The target was a gamma-glutamylcyclotransferase family protein from Calditerrivibrio nitroreducens.

Target sequence: MKGALDTVEETKEKIFVYGTLKKGKQFNYLLSKAKFIGDAETVERYSLYFDGIPYLVKSDEVSYVKGEVYDIDSEMLKMIDAFEDHPNYYVREKIKVKLTGGDILSVWAYFFPEKRGKLIETGEY

Starting antibody Fv, numbered sequentially along each chain: VH: QVQLQQSGPEDVKPGASVKISCKASGYDSDMDKAFWNWVKQSPGKGLEWLAHIFAVVEPFYNPSLKSRATLTVDKSSSTVYLELRSLTSEDSSVYYCARQNLGKSTEPDMYWGQGTTVTVSS VL: DIVMTQTPSSLPVSLGDQASISCRSSQSLDQFYEINYLEWYLQKPGQSPKLLIYKVSNLYSGVPDRFSGSGSGTDFTLKISRVEAEDLGIYYCFQSVSPPFTFGAGTKLELK

Backbone model:
Amino acid sequence: MKGALDTVEETKEKIFVYGTLKKGKQFNYLLSKAKFIGDAETVERYSLYFDGIPYLVKSDEVSYVKGEVYDIDSEMLKMIDAFEDHPNYYVREKIKVKLTGGDILSVWAYFFPEKRGKLIETGEY
Amino acid sequence: QVQLQQSGPEDVKPGASVKISCKASGYDSDMDKAFWNWVKQSPGKGLEWLAHIFAVVEPFYNPSLKSRATLTVDKSSSTVYLELRSLTSEDSSVYYCARQNLGKSTEPDMYWGQGTTVTVSS
Amino acid sequence: DIVMTQTPSSLPVSLGDQASISCRSSQSLDQFYEINYLEWYLQKPGQSPKLLIYKVSNLYSGVPDRFSGSGSGTDFTLKISRVEAEDLGIYYCFQSVSPPFTFGAGTKLELK
Repeated sequence: MKGALDTVEETKEKIFVYGTLKKGKQFNYLLSKAKFIGDAETVERYSLYFDGIPYLVKSDEVSYVKGEVYDIDSEMLKMIDAFEDHPNYYVREKIKVKLTGGDILSVWAYFFPEKRGKLIETGEY
Repeated sequence: QVQLQQSGPEDVKPGASVKISCKASGYDSDMDKAFWNWVKQSPGKGLEWLAHIFAVVEPFYNPSLKSRATLTVDKSSSTVYLELRSLTSEDSSVYYCARQNLGKSTEPDMYWGQGTTVTVSS
Repeated sequence: DIVMTQTPSSLPVSLGDQASISCRSSQSLDQFYEINYLEWYLQKPGQSPKLLIYKVSNLYSGVPDRFSGSGSGTDFTLKISRVEAEDLGIYYCFQSVSPPFTFGAGTKLELK
């Protein structure tokens, strides 16, 4: 029964970006080959801090964090992991986000383990 | 620390191509965790950012190159290459490679090669 | 493209003088980020550029504290409190906010 597993050649992943990878931000061009899915916000509350770059933190449930969802392939996920220095700096986890149109998606998001810098009370960078 | 050693000077004719190299050595020579940049310096015109590549995956080029450039990485030799095609006298310059690490928890380290002079003459 | 305009193009000084170099961007660098990604480089004759200041005001490792950077929006300044001989050369500002990334035309700090 090897044939069925052998035909799954590529995993498609979704990533939620809330910081410097967003449209109009410094590193959005790293997503130039990714398909933009839509604007979204997190279903659960988290907290967003800023110290030169934004830090998404789970422990303080302050706001629904606003961001963007992209479709990426496994090679781009590997590249984004390197860009975020995962798992040594940011740690990615699956979370649920709600698109502007109402759809809820399970997506990767990069978290920081501790508060760093000043709170962005709105949850939007 | 990282050291960047570039290939030697090039003297070429218009219409030719050149491929200049930038070899990284040292403790932090991980090609997958850095931005590799190319910067041009023309006589009297200062510095122009040309291109970079991150983690050997996706090069990004200044539109001023008009699709005449290819940036590649050879991980096995820790070397980054810039190929310039269809050269004109406007391409006569010093070309620098520069490596910026991804140390998000530290200051952005920036290491420069010594430069490679390219002279395009009839 | 964001154009970076440096003034002056040449800055003659005596050793021990204060020096001030201006960099103005054609678009507000704040409109992309809360912190401006603006850097200052020094290039001495025959050498590669060297990073002095990143994110407007942070001194890079090994850079003397006589250097300082300030500014926001479109206006940025590099200051040297007491010029020393090793400070002579060409200073460039650089934005890495919006591709293509761009340098200013440079300011030559030179002896009178």

All structures here were modeled, so every effect on binding is a prediction rather than a measurement.

In round 1, with heavy V57I and light V97L, the binder was predicted to bind much more tightly. In CDR-H2, isoleucine kept valine's contact with target M79 and also reached K78. In CDR-L3, leucine settled against target Q26, which valine had only grazed. Nearby, heavy F60 picked up target L30 and light F32 picked up F50, although heavy K104 lost Y90. The longer side chains probably filled the interface better, but their shares could not be separated. This design became the template.

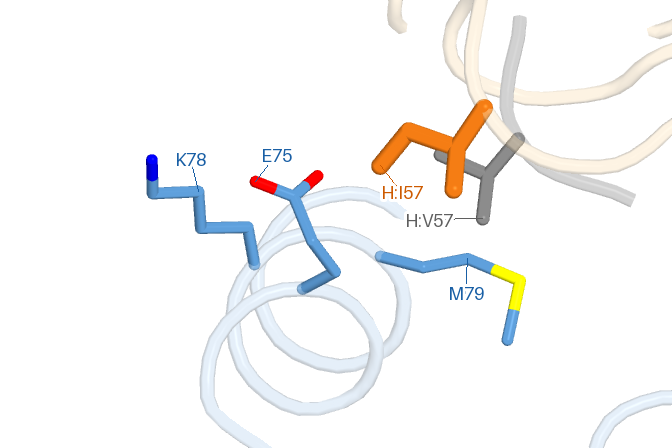
Heavy V57I beside target E75, K78 and M79, with the old side chain gray, the new one orange and target residues blue. Dashes in these pictures mark polar contacts in a single prediction; the discussion ignores those that don't recur across predictions.

After heavy D30N in round 2, the predicted affinity was about the same. Neither residue made a lasting contact with the target from this CDR-H1 position, so the charge apparently mattered little. The template stayed.

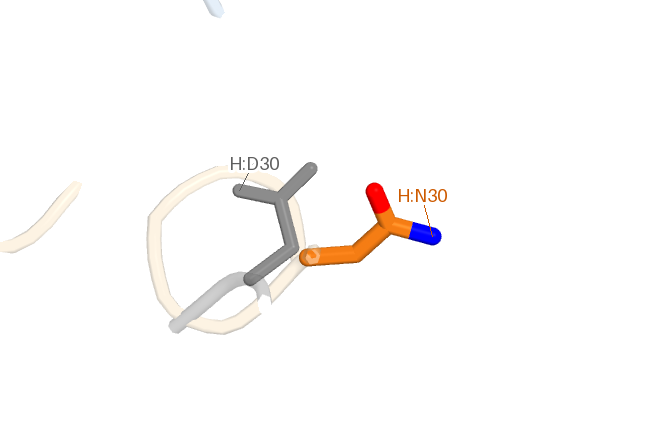
Heavy D30N, with no target residue near enough to draw.

Carrying heavy A55G and light Y37W, the modeled complex in round 3 appeared less stable than the template. Glycine gave up the methyl group that had touched target M79, while tryptophan in CDR-L1 kept tyrosine's packing and hydrogen bond with target Q26. The lost methyl and a more flexible CDR-H2 were plausible causes, though the bulkier ring could also have contributed. Neither mutation was kept.

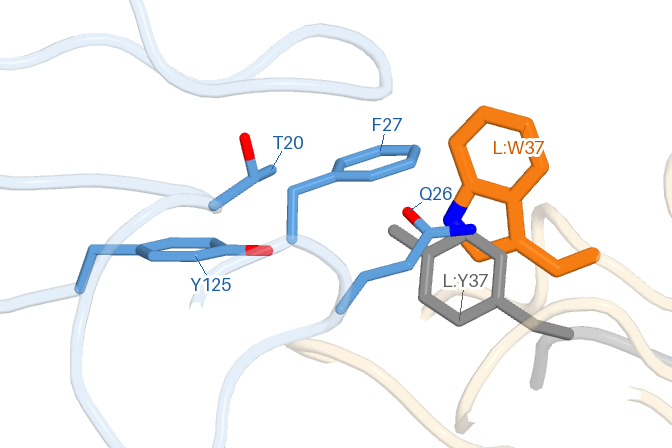
Light Y37W among target T20, Q26, F27 and Y125.

I read round 4, heavy D32E with light Y37R, as a large loss for predicted binding. Arginine only brushed target Q26 and F27, without tyrosine's hydrogen bond, and heavy 32 in CDR-H1 stayed at the fringe of target A82. Light E34 gained a hydrogen bond to target Y125, but hydrophobic contacts with L30, F50 and I53 fell away. The pair seemed to unsettle the wider interface and was dropped.

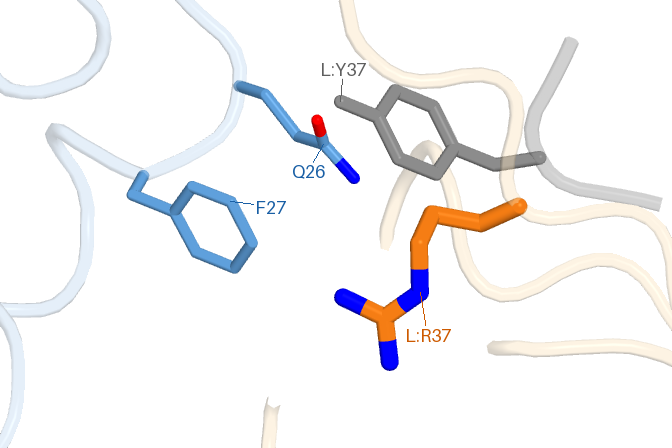
Light Y37R near target Q26 and F27, with the old binder laid onto the new pose.

The round 5 variant, heavy F60I with heavy L102I, showed a loss in computed affinity. F60 in CDR-H2 had spanned target Y29 and L30, but isoleucine reached only Y29. Likewise, L102 in CDR-H3 had spanned target F27 and F83, and isoleucine held only F83. Both replacements were hydrophobic, so reach and shape were the likely problem. The template was unchanged.

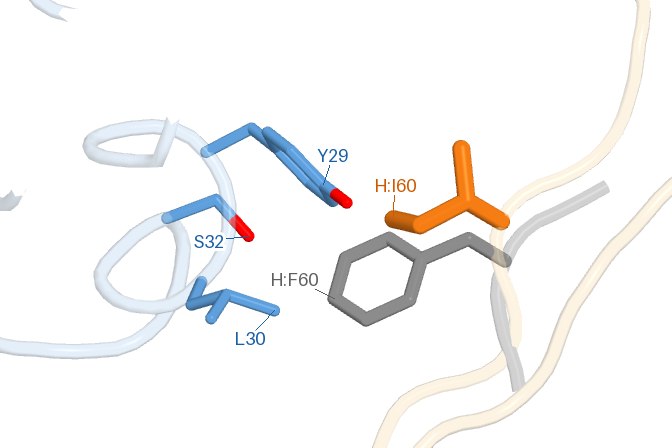
Heavy F60I beside target Y29, L30 and S32.

With light F101Y in round 6, the binder was predicted to bind less tightly. Phenylalanine in CDR-L3 had rested against target Y29, whereas tyrosine hardly met it, and heavy F60 lost both Y29 and L30. I suspect the added hydroxyl did not fit and disturbed the cluster that both chains formed around Y29. The phenylalanine stayed.

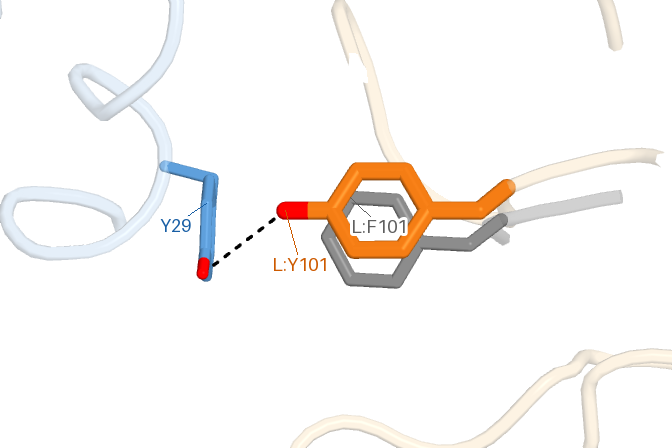
Light F101Y next to target Y29.

After heavy E58F and light Y37M in round 7, the predicted affinity was higher. In CDR-H2, glutamate had formed a salt bridge with target K33; phenylalanine instead lay against E75, M76 and M79 on a target helix, while heavy I57 let go of M79. Light M37 still touched target Q26, without the hydrogen bond. Burying a ring against methionines may have outweighed the lost polar interactions, though neither mutation was tested alone. Both entered the template.

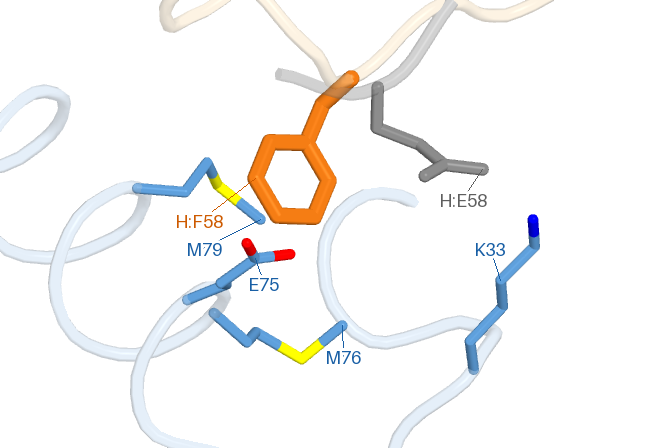
Heavy E58F with target K33, E75, M76 and M79.

Carrying heavy F54L and heavy A55D, the modeled complex in round 8 appeared far less stable than the template. F54 in CDR-H2 had covered target M79, A82 and F83, and leucine left them for L30. Aspartate at 55 traded target M79 for A82. Removing a ring and placing a charge beside this hydrophobic surface could each have been costly, and both were discarded.

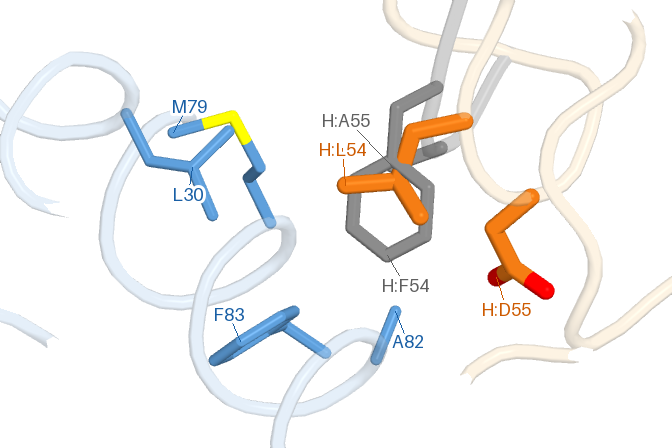
Heavy F54L and A55D with target L30, M79, A82 and F83.

To my eye, heavy K104R in round 9 was a gain for predicted binding. In CDR-H3, arginine retained lysine's contacts with target I53 and Y89 and its hydrogen bond to the F83 backbone, but lost Y90 and the salt bridge with E84. Meanwhile, heavy S105 came against target D51 and hydrogen-bonded to Y55, and the light Q31 backbone bonded to target K25. The benefit may therefore have come from how arginine seated the surrounding loop. R104 joined the template.

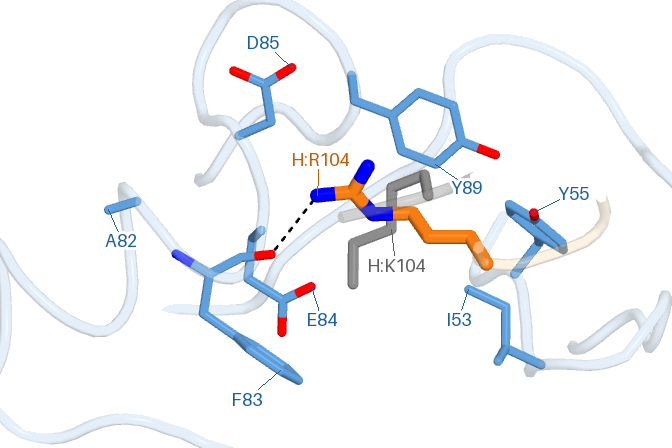
Heavy K104R among target I53, Y55, A82, F83, E84, D85 and Y89.

The round 10 variant, heavy K33R with heavy F60I, showed a large loss in computed affinity. Arginine in CDR-H1 preserved lysine's salt bridge with target D85 and added a hydrogen bond to the A82 backbone. Isoleucine again failed to reach target L30, heavy F58 shifted from E75 toward target L30 and K33, and heavy S105 lost its bond to Y55. F60I had now appeared in two weaker variants, which made it a suspect without clearing K33R. Neither was retained.

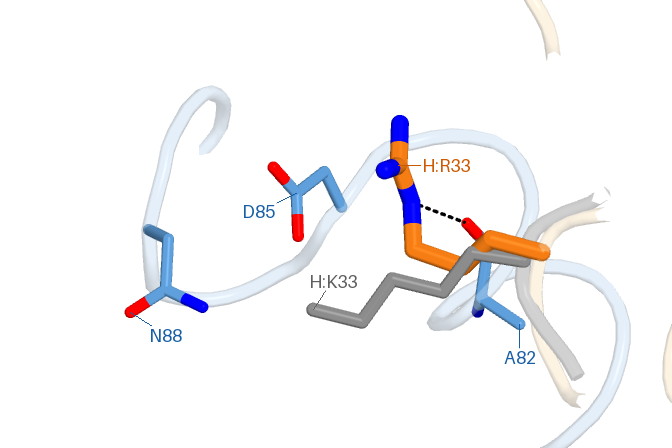
Heavy K33R near target A82, D85 and N88.

With light F32A in round 11, the binder was predicted to bind about as tightly as before. The CDR-L1 ring had touched target F50, I120 and Y125; alanine kept only Y125, and light Q31 lost its hydrogen bonds to K25 and Y125. However, light Y33 moved onto target I120 and Y125, perhaps compensating for the missing ring. The template kept F32.

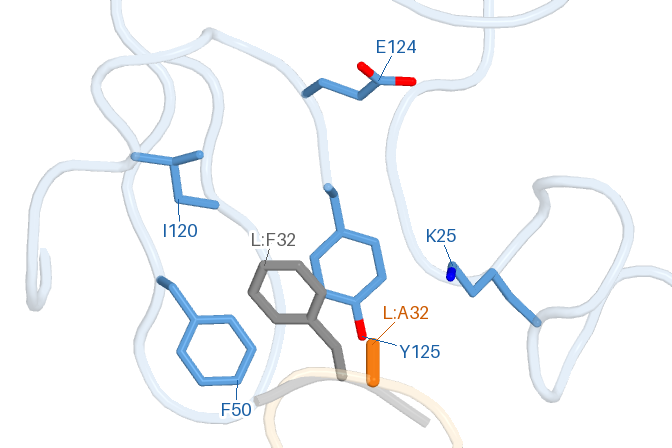
Light F32A with target K25, F50, I120, E124 and Y125.

After heavy S105I and light S96I in round 12, the predicted affinity was lower. Light 96 in CDR-L3 still bonded to target Q26 through its backbone. Heavy I105, lacking a hydroxyl, gave up target D51 and the Y55 hydrogen bond and leaned on Y89. Heavy R104 lost Y89 while gaining a salt bridge with E84. This suggested that a small polar residue suited heavy 105, although the light mutation may have shared the cost. Both serines stayed.

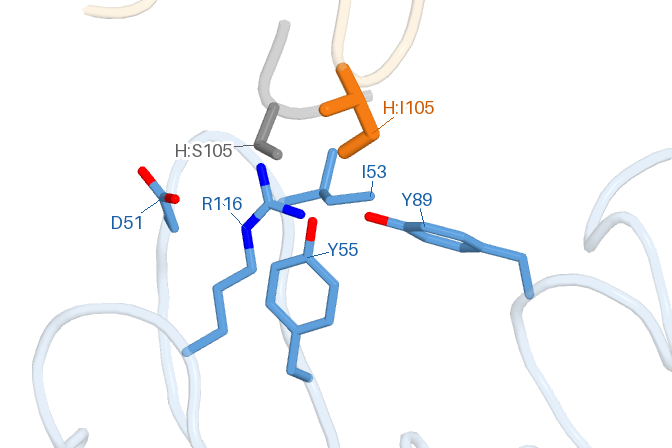
Heavy S105I among target D51, I53, Y55, Y89 and R116.

Carrying heavy D32N, the modeled complex in round 13 appeared far less stable than the template. Both residues merely skimmed target A82, so the contacts did not explain it. Aspartate might have supported the shape of CDR-H1, which would also fit the result with D32E in round 4. D32 was retained.

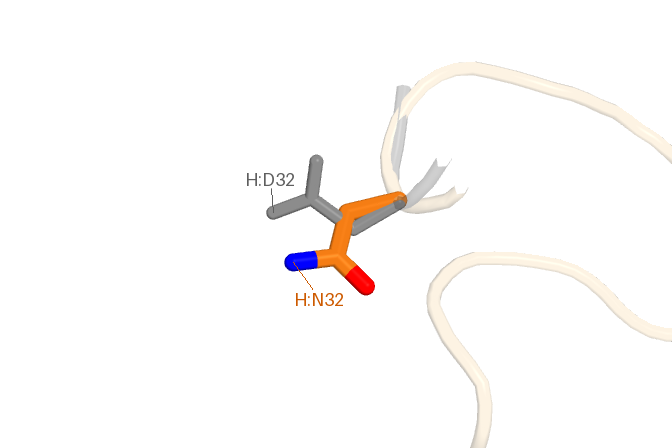
Heavy D32N, with no target residue close enough to show.

I saw light P99V in round 14 as essentially a non-event for predicted binding. Valine met target Y29 from CDR-L3 as proline had, suggesting that either small nonpolar side chain would serve. The light Q31 backbone bond to target K25 disappeared at no evident cost. The template stood.

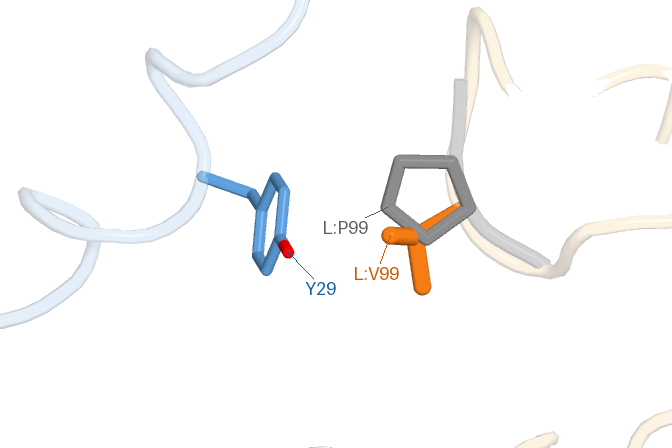
Light P99V beside target Y29.

The round 15 variant, heavy I57F with light F32W, showed a large loss in computed affinity. Tryptophan touched the same target F50, I120 and Y125 as phenylalanine. Heavy 57, however, swung from target E75 to K78, M79 and A82, while heavy A55 lost M79 and heavy F58 lost E75. The new ring may have crowded its CDR-H2 neighbors off their places on the helix, though I could not exclude the tryptophan. Neither went forward.

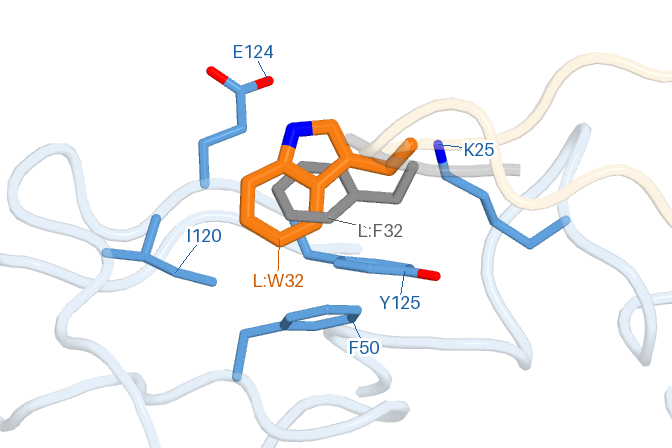
Light F32W with target K25, F50, I120, E124 and Y125.

With heavy F35Y and light F32I in round 16, the binder was predicted to bind much less tightly. Tyrosine in CDR-H1 kept target F27 but lost L30. Light I32 left target F50, I120 and Y125 and only grazed K25, with light Y33 again stepping in. Heavy A55 and S105 also lost their target contacts. Since alanine had been tolerated at light 32, I would suspect the new hydroxyl in a hydrophobic site, although isoleucine's branching might have mattered too. The pair was dropped.

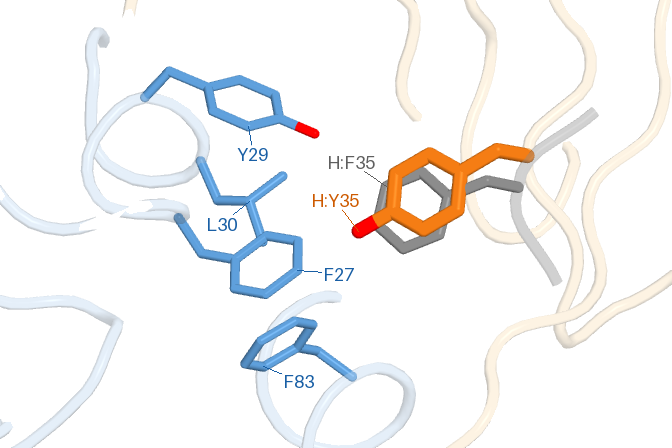
Heavy F35Y among target F27, Y29, L30 and F83.

The best design was therefore the round 9 template, carrying heavy V57I, E58F and K104R with light Y37M and V97L. Its interface was modeled with confidence, and it was predicted to bind far better than the starting Fv.

Final sequence: VH: QVQLQQSGPEDVKPGASVKISCKASGYDSDMDKAFWNWVKQSPGKGLEWLAHIFAVIFPFYNPSLKSRATLTVDKSSSTVYLELRSLTSEDSSVYYCARQNLGRSTEPDMYWGQGTTVTVSS VL: DIVMTQTPSSLPVSLGDQASISCRSSQSLDQFYEINMLEWYLQKPGQSPKLLIYKVSNLYSGVPDRFSGSGSGTDFTLKISRVEAEDLGIYYCFQSLSPPFTFGAGTKLELK

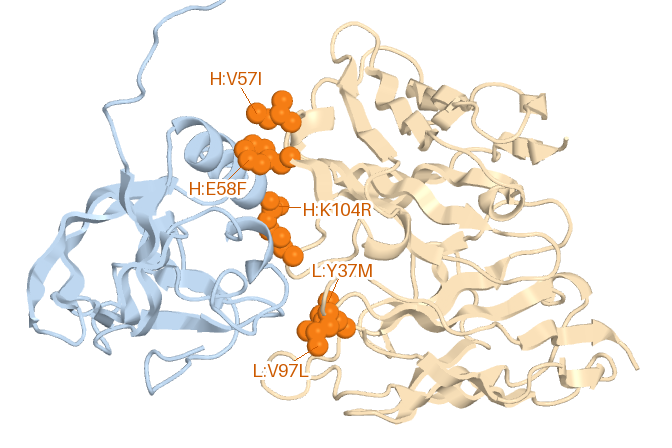
The final complex, with the target pale blue, the binder pale orange and side chains that differ from the start as orange spheres.

Overall, the predictions favored well-fitted hydrophobic cover for target F27, Y29, L30, M76, M79 and F83. That meant phenylalanines at heavy 35, 54, 58 and 60 and light 101, with aliphatic support from heavy A55, I57 and L102, and heavy H52 hydrogen-bonding to Y29. Target Q26 was held by light Q31, M37, L97 and the backbone of S96. On the polar side, the favored design had arginine at heavy 104 bonding to the F83 backbone, a small hydroxyl at heavy 105 for Y55, and a positive charge at heavy 33 for D85.

Heavy 30, light 32 and light 99 each tolerated a substitution. The clearest changes to avoid, each tested alone, were a hydroxyl on light F101 and asparagine in place of heavy D32. Paired mutations argued more tentatively against shrinking heavy F54 or F60, adding a hydroxyl to heavy F35, putting a ring at heavy 57, or introducing charge at heavy 55 or light 37.